The target is an LSM domain-containing protein from Methanobrevibacter, and the sequence used here may be just one domain of it.

Target sequence: MENREFEVNEQFLAFKGKKVLVGLRNDVEVIGTLIAIDNYLNSIIEEQDGKIQSLKGGEVNYIVLEED

The binder is a 126-residue nanobody with this starting sequence: DVQLVESGGGLVQAGGSLRVSCAASGRTSSIKNMGWFRQAPGKEREFVAAINASGDSTYYADSVKGRFTISRDSAKNTVYLQMNSLKPEDTAVYYCAATKRLIIFFGLPEGYVDYWGQGTQVTVSS

Co-folded model of the target and the binder:
Amino acid sequence: MENREFEVNEQFLAFKGKKVLVGLRNDVEVIGTLIAIDNYLNSIIEEQDGKIQSLKGGEVNYIVLEED
Amino acid sequence: DVQLVESGGGLVQAGGSLRVSCAASGRTSSIKNMGWFRQAPGKEREFVAAINASGDSTYYADSVKGRFTISRDSAKNTVYLQMNSLKPEDTAVYYCAATKRLIIFFGLPEGYVDYWGQGTQVTVSS
Repeated sequence: MENREFEVNEQFLAFKGKKVLVGLRNDVEVIGTLIAIDNYLNSIIEEQDGKIQSLKGGEVNYIVLEED
Repeated sequence: DVQLVESGGGLVQAGGSLRVSCAASGRTSSIKNMGWFRQAPGKEREFVAAINASGDSTYYADSVKGRFTISRDSAKNTVYLQMNSLKPEDTAVYYCAATKRLIIFFGLPEGYVDYWGQGTQVTVSS
């Protein structure tokens, strides 16, 4: 049980501080820097203009790493 | 660019096993996630399984969890799908898919697939 959650945590933490595109289930995409994320995919994104968005994990469909 | 070639499809009895392979060639260093989709006659193509670039993270559709295993041999630029306990509803054309972007969640969104194979037919008889 703990092994699966640990693996997911490790993967998500590696993306912290990087530019991401978050695809939501309603087909909206949010682009910005991943400030914080938890095991349930609740996340905080800082958009390019400095605007902070909080996303509920239940609405996240996918996360794409936007590498420089 | 990148070319994906599937092999290993065929006819198998229900309850049996089959392994399909996907060999990547060309600029394979650009490939991040790889995976499998399938399309049964008269149905939309659906996600089956995905694996990340390092091979340590895998994702499966609910309909195949516990029966299918995806794996990756980076030295050969090849991805495998081991299919056990096959059912007639697994009958489909199986497509290899690859992305240039790293995607860390819930399968592989079809809109982000950059490269497709031509498909290999898997037929499961009852």

The site of interest on the target includes a strand running from N61 to L65, the helical residues Q11, F12, F15 and G57, and nearby R25, E29, Y40, L41 and E66. Numbering is sequential along each chain and follows no antibody scheme. All structures and outcomes are model predictions, and none has been checked by experiment.

Each trial edits the baseline, meaning the best binder so far. Residues belong to the binder unless identified as the target's.

Problem: Is the S57Y+I104D variant expected to bind the target worse?

Solution: Yes, it is predicted to bind worse. The edits enlarge a CDR2 residue and put a charge on a hydrophobic stretch of CDR3. That charge may be costly to bury, but neither design has a reliable placement on the target, so contacts cannot confirm this.

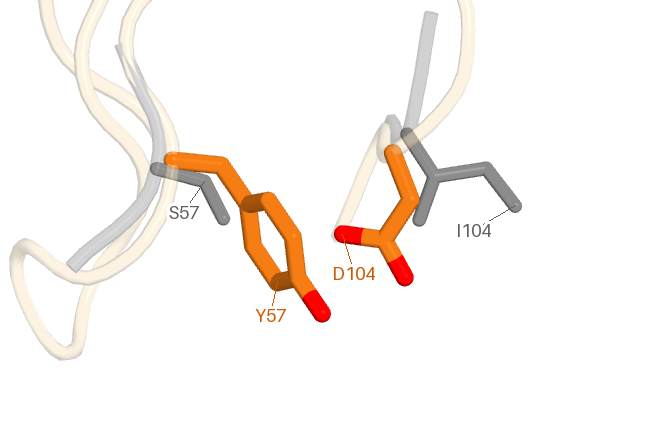
Close-up of I104D and S57Y, with old side chains gray and new ones orange; target residues, blue in the close-ups, are here too distant to be drawn. Throughout, dashed lines are the polar contacts of just the one model drawn; the text goes by what most predictions agree on, which may be fewer bonds.

Problem: Identify the impact of D56G+F105P on predicted binding strength.

Solution: Predicted binding strength decreases. CDR2 loses an acid, and CDR3 trades an aromatic ring for a proline, which restricts the backbone. With both poses uncertain, the cause stays open.

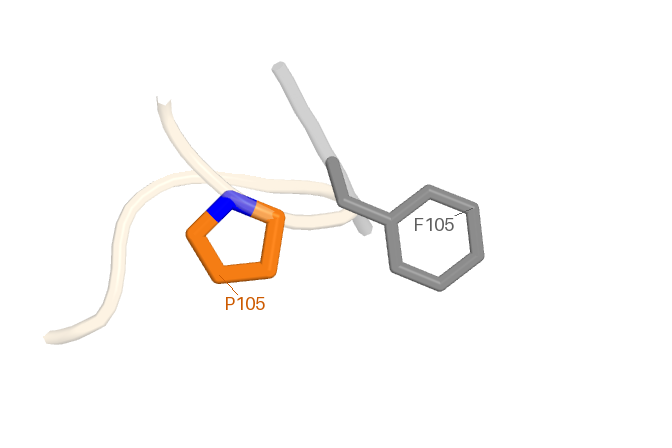
F105P, with the old binder laid onto the new pose and no target residue near enough to draw.

Problem: Assume R101Y+I103W is introduced. Is binding predicted to drop?

Solution: Yes, it is predicted to drop. Two bulky aromatics in CDR3 may be hard to accommodate, though there is no dependable pose to show it.

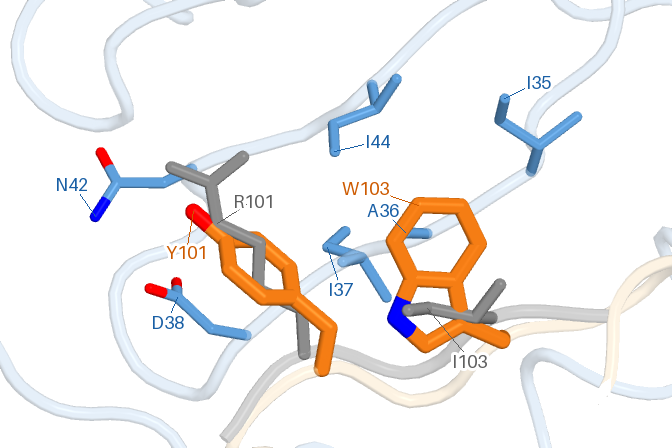
I103W and R101Y, overlaid on the new pose near target I35, I37, D38 and I44.

Problem: Should L102G+F105Y+P109I be considered a downgrade from the baseline?

Solution: Yes, a predicted downgrade. Adding glycine and removing proline could make CDR3 floppier, but the docking is too uncertain to support an explanation.

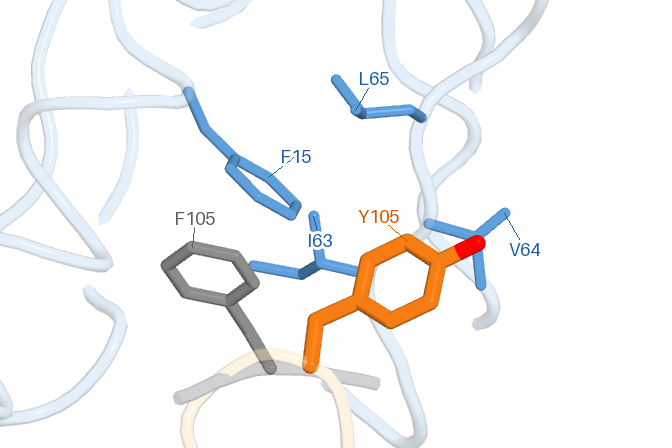
F105Y, overlaid on the new pose beside target F15, I63, V64 and L65.

Problem: What happens to binding if we go with F105Y+Y112F?

Solution: Modelled binding is roughly unchanged. One CDR3 ring gains a hydroxyl and another loses one. These conservative swaps leave the pose unresolved, and the starting design remains the baseline.

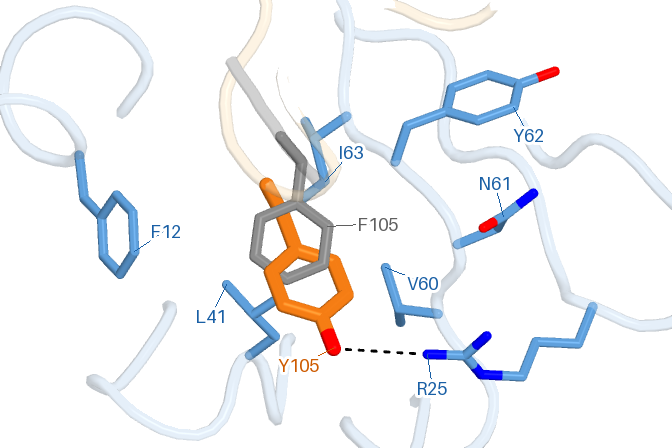
F105Y among target F12, R25, L41, N61 and Y62.

Problem: True or false: N52D+L102P+F105P would cost the binder some of its binding.

Solution: False; predicted binding stays about the same, and the edits are not kept. An acid in CDR2 and two prolines in CDR3 are substantial changes, but a poorly placed baseline may have little to lose.

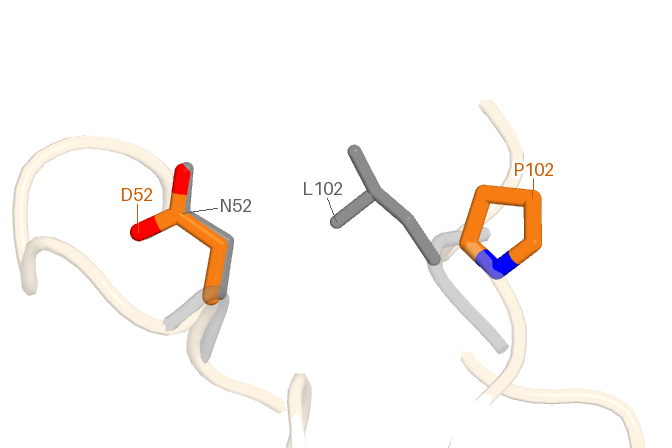
L102P and N52D, overlaid on the new pose with no target residue within drawing range.

Problem: Is the I104V+F106T+P109L variant going to bind worse?

Solution: Yes, worse in the prediction. Two hydrophobic CDR3 side chains shrink, and the loop loses its proline. Lost nonpolar surface could matter, but no contacts can be trusted here.

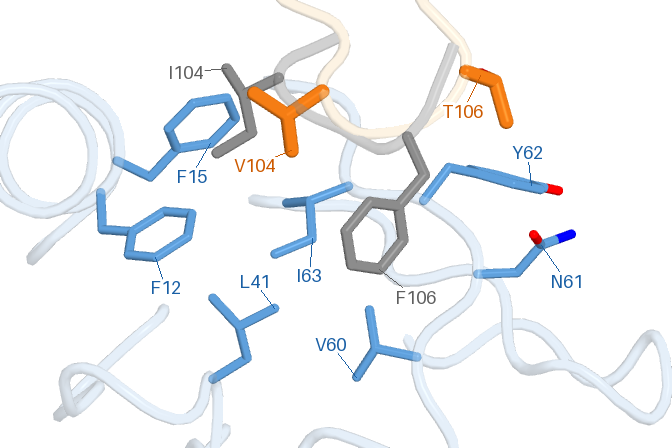
I104V and F106T beside target F12, F15, L41 and V60 to I63.

Problem: Identify the impact of P109V+Y112E on binding strength.

Solution: Computed binding strength decreases. CDR3 gives up its proline and exchanges an aromatic for an acid. The binder still has no settled position, so contacts offer no explanation.

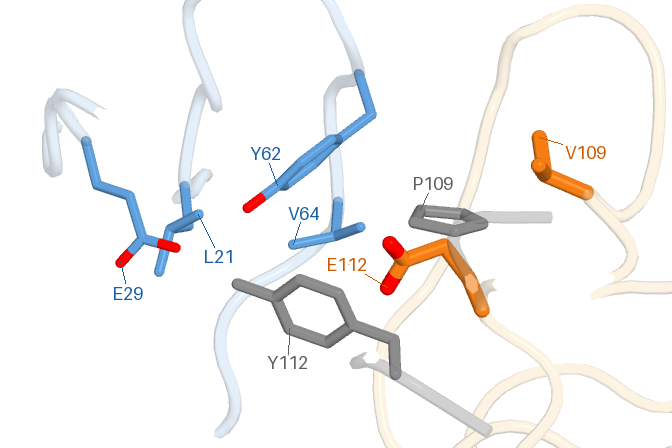
Y112E and P109V with target L21, E29, Y62 and V64.

Problem: Assume R101K+L102E+F106K is introduced. Is binding predicted to drop?

Solution: No, it is predicted to rise sharply, and this variant becomes the baseline. CDR3 now takes a defined position along the target strand. K101 rests against target V64 and forms a salt bridge with target E66. E102 lies against target F15 and L65, making a backbone-to-backbone hydrogen bond with the latter. K106 hydrogen-bonds to the backbone of target V60, despite sitting near the positive target R25.

The charged residues may help fix the register of a previously very hydrophobic loop, though no single edit can take the credit.

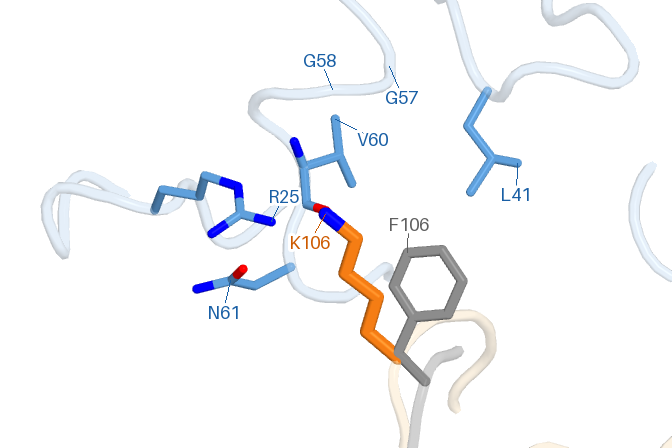
F106K with target R25, L41, G57, V60 and N61.

Problem: Should I103V+G107R be considered a downgrade from the baseline?

Solution: No, it is predicted to be essentially a lateral move, and it is not kept. V103 touches target V64 as isoleucine does, while R107 just grazes target N61, where glycine has no lasting contact. N52, Y59 and E102 gain contacts with target Q11. Either both edits matter little or their effects cancel.

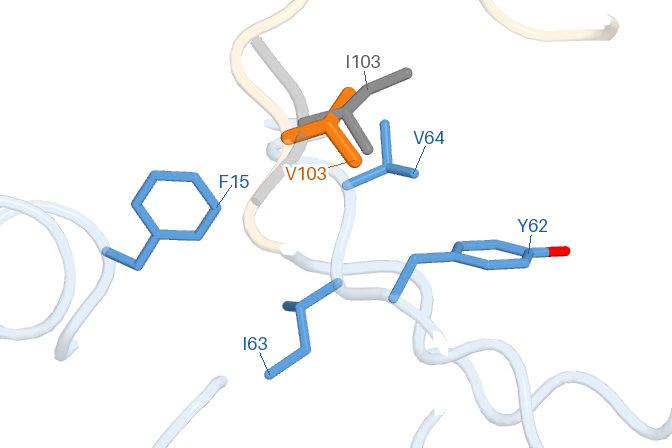
I103V beside target F15, Y62, I63 and V64.

Problem: What happens to binding if we go with G107R+V113Q?

Solution: Predicted binding improves greatly, and both edits join the baseline. Unlike the glycine, R107 lies against target N61 and pairs with its backbone, apparently tolerating the like charge of target R25. Y59 and E102 gain hydrogen bonds to target Q11 and I104 reaches target L41, while K106 loses its bond to target V60.

CDR3 position 113 makes no persistent target contact before or after. Better strand pairing through R107 is therefore a plausible cause, perhaps masked by I103V in the previous trial, although Q113 could act indirectly.

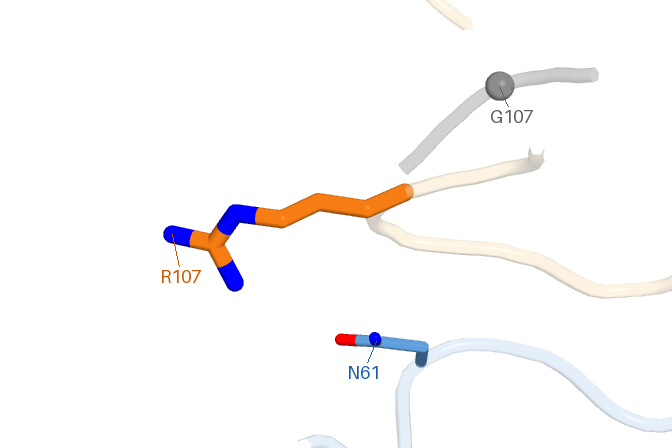
G107R, overlaid on the new pose next to target N61.

Problem: True or false: I103V+F105W would cost the binder some of its binding.

Solution: True, much of the predicted binding is lost. Position 103 still meets target V64 and position 105 still meets target Y62, so the contacts do not explain it. The smaller valine or the larger tryptophan may fit the same neighbor less well.

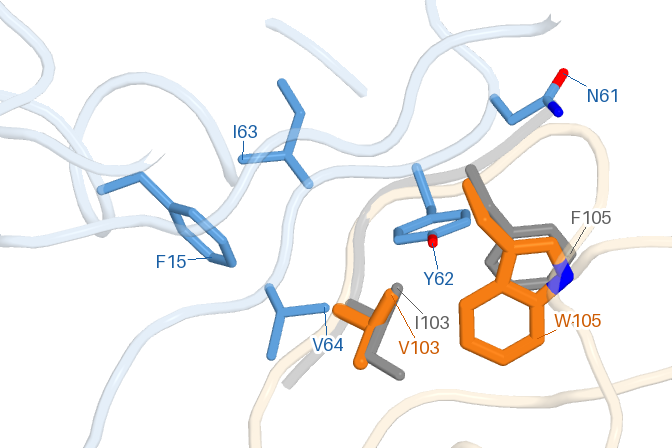
I103V and F105W with target F15 and N61 to V64.

Problem: Is the N52Q+I104F+K106Y variant going to bind worse?

Solution: Yes, it is predicted to bind far worse, and its pose becomes unreliable. In the baseline, I104 nestles among target Q11, F12, F15 and L41 while pairing with the backbone of target I63. K106 bonds to the backbones of target G57 and N61, and N52 only brushes target Q11. Phenylalanine may overfill the space at 104, or tyrosine may be a poor substitute for the flexible lysine.

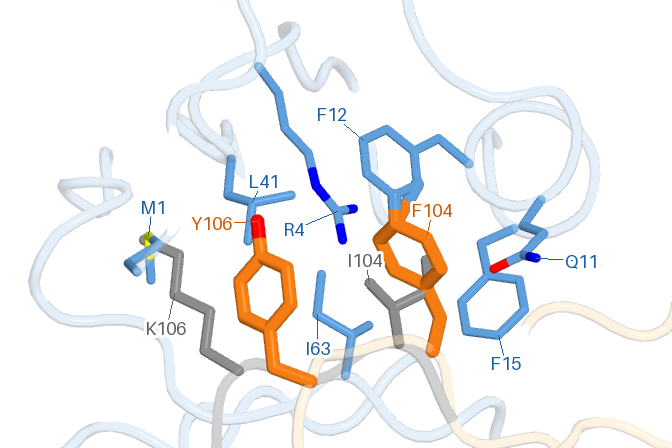
I104F and K106Y with target Q11, F12, F15, L41 and I63.

Problem: Identify the impact of K106R+Y112R on binding strength.

Solution: Predicted binding strength increases, and both edits are carried forward. R106 keeps the lysine's bonds to target G57 and N61, gives up its contact with target L41, and adds a hydrogen bond to the backbone of target Y40. R112 replaces the tyrosine's hydrogen bond to target E29 with a salt bridge, while still lying against target Y62 and V64. Meanwhile, I104 trades packing against target L41 for target I63, and L108 leaves target Y62.

Arginine plausibly suits both places, since its charged tip can reach several oxygen atoms while its long stem can preserve packing.

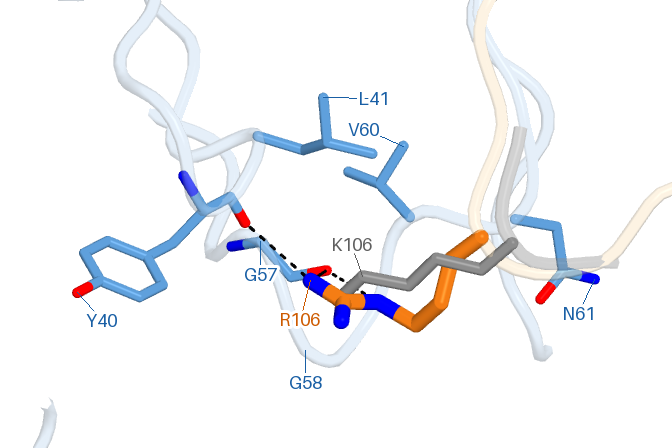
K106R with target Y40, L41, G57, V60 and N61.

Problem: Assume N33Q+I103V is introduced. Is binding predicted to drop?

Solution: Yes, it is predicted to drop steeply. Position 33, in CDR1, has no stable target contact in either form. V103 still touches target V64, but packing is lost between N52 and target Q11, E102 and target L65, and I104 and target I63. The shorter side chain may unsettle its neighbors, though N33Q could contribute.

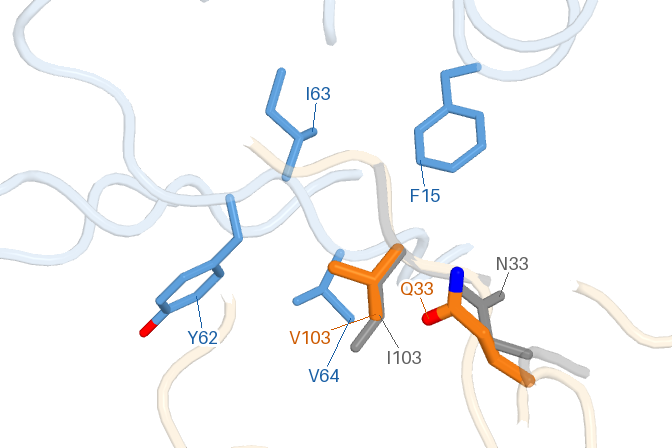
I103V and N33Q, shown with target F15, Y62, I63 and V64.

Problem: Should A53W+I103V be considered a downgrade from the baseline?

Solution: Yes, a large predicted downgrade. Neither alanine nor tryptophan at CDR2 position 53 holds a target contact. V103 stays against target V64 and gains a backbone hydrogen bond to target Q11, but N52 and E102 lose interactions with that glutamine. I104 shifts its packing from target I63 to target L41. The new bond apparently fails to offset the other changes.

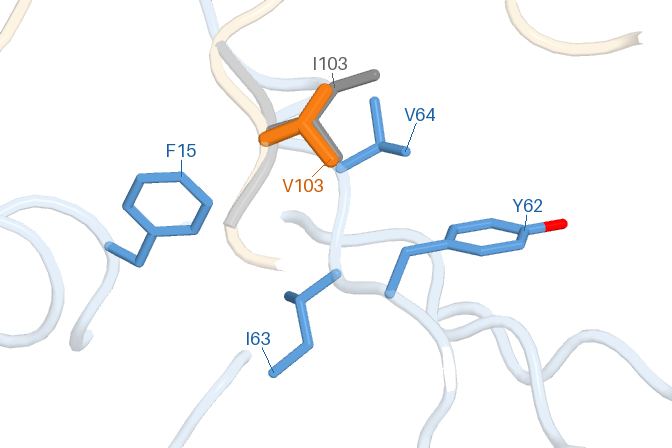
I103V with target F15 and Y62 to V64.

Problem: What happens to binding if we go with F105W+D114A?

Solution: Modelled binding gets much weaker. Where F105 sits against target Y62, W105 only skims target N61 and Y62. Y59, I103 and I104 gain packing, but N52 and E102 lose interactions with target Q11, and K101 loses its packing against target E66. The larger ring may fit poorly, although removing the charge at 114, which has no steady partner on the target, could also alter the loop.

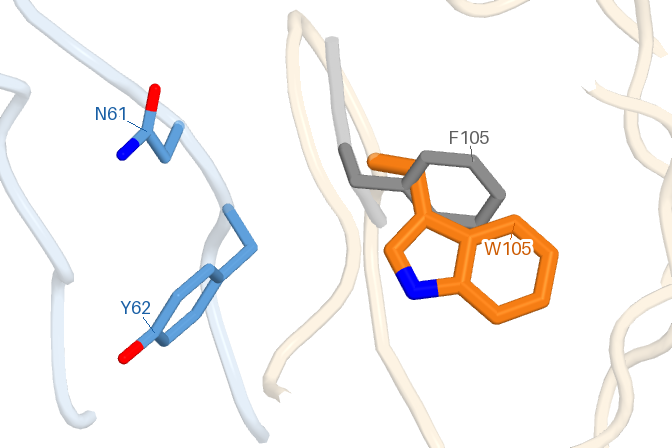
F105W next to target N61 and Y62.

Problem: True or false: I103V+P109G would cost the binder some of its binding.

Solution: True, and the predicted loss is large. V103 retains target V64, but glycine lacks the contact that P109 makes with target Y62. F105 also leaves that ring, R106 loses its bond to target Y40, and N52 parts from target Q11. Proline may both supply a packing surface and brace the loop, but its role cannot be separated from that of I103.

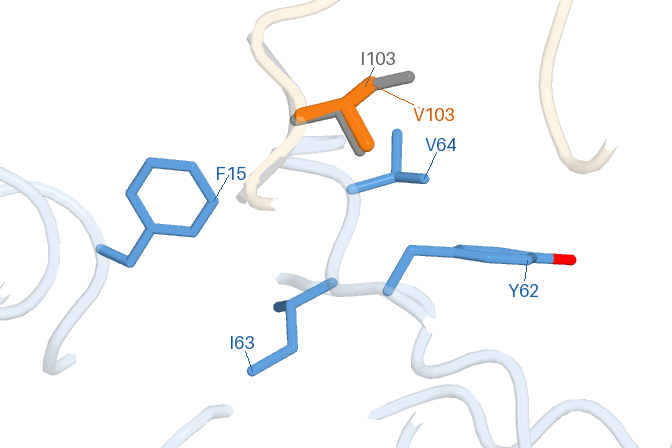
I103V near target F15, Y62, I63 and V64.

Problem: Is the K100S+I103V+P109G variant going to bind worse?

Solution: Yes, far worse than the baseline in the prediction. V103 again keeps target V64, while position 109 loses target Y62 and R106 loses its bond to target Y40. CDR3 position 100 makes no consistent target contact as lysine or serine, and adding K100S does not rescue the other two edits.

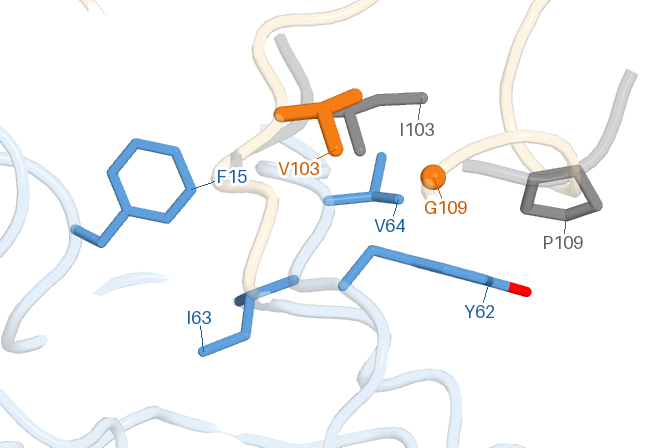
I103V and P109G with target F15, Y62, I63 and V64.

The best design overall is the baseline set by the K106R+Y112R trial. Relative to the start it carries R101K+L102E+F106R+G107R+Y112R+V113Q, and it is predicted to bind far better, with a confidently modelled interface.

Final sequence: DVQLVESGGGLVQAGGSLRVSCAASGRTSSIKNMGWFRQAPGKEREFVAAINASGDSTYYADSVKGRFTISRDSAKNTVYLQMNSLKPEDTAVYYCAATKKEIIFRRLPEGRQDYWGQGTQVTVSS

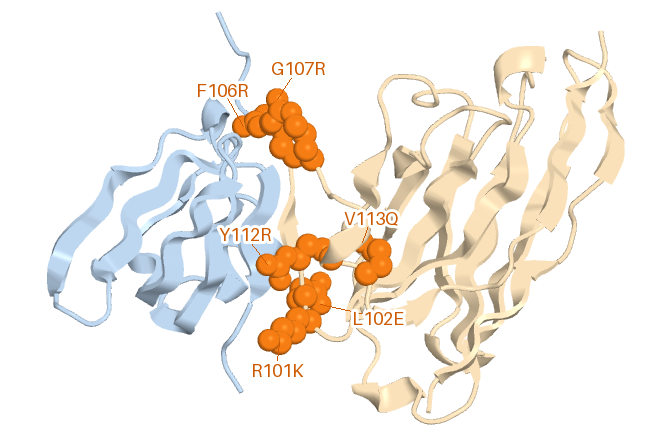
The whole final complex, with the target pale blue, the binder pale orange and the side chains that differ from the start as orange spheres.

The predictions favor a CDR3 that pairs with the target strand, backbone to backbone: position 102 with target L65, 104 with target I63, and 106 and 107 with target N61. In the middle of this stretch, they favor keeping hydrophobic side chains of the original size. I103 sits against target V64, I104 against target F12, F15 and I63, and F105 and P109 against target Y62.

Around that core, the favored side chains are long and charged. K101 pairs with target E66 and R112 with target E29. E102 hydrogen-bonds to target Q11, R106 to the backbones of target Y40 and G57, and R107 to target N61, even with target R25 close by. N52 and S57 in CDR2 add support at target Q11.

The predictions argue against shortening I103 to valine, enlarging F105 to tryptophan, replacing P109 with glycine, or placing aromatics at 104 and 106. Each of these edits is tested only alongside others, so the individual cautions are inferences, with the most repeated evidence pointing to keeping isoleucine at 103.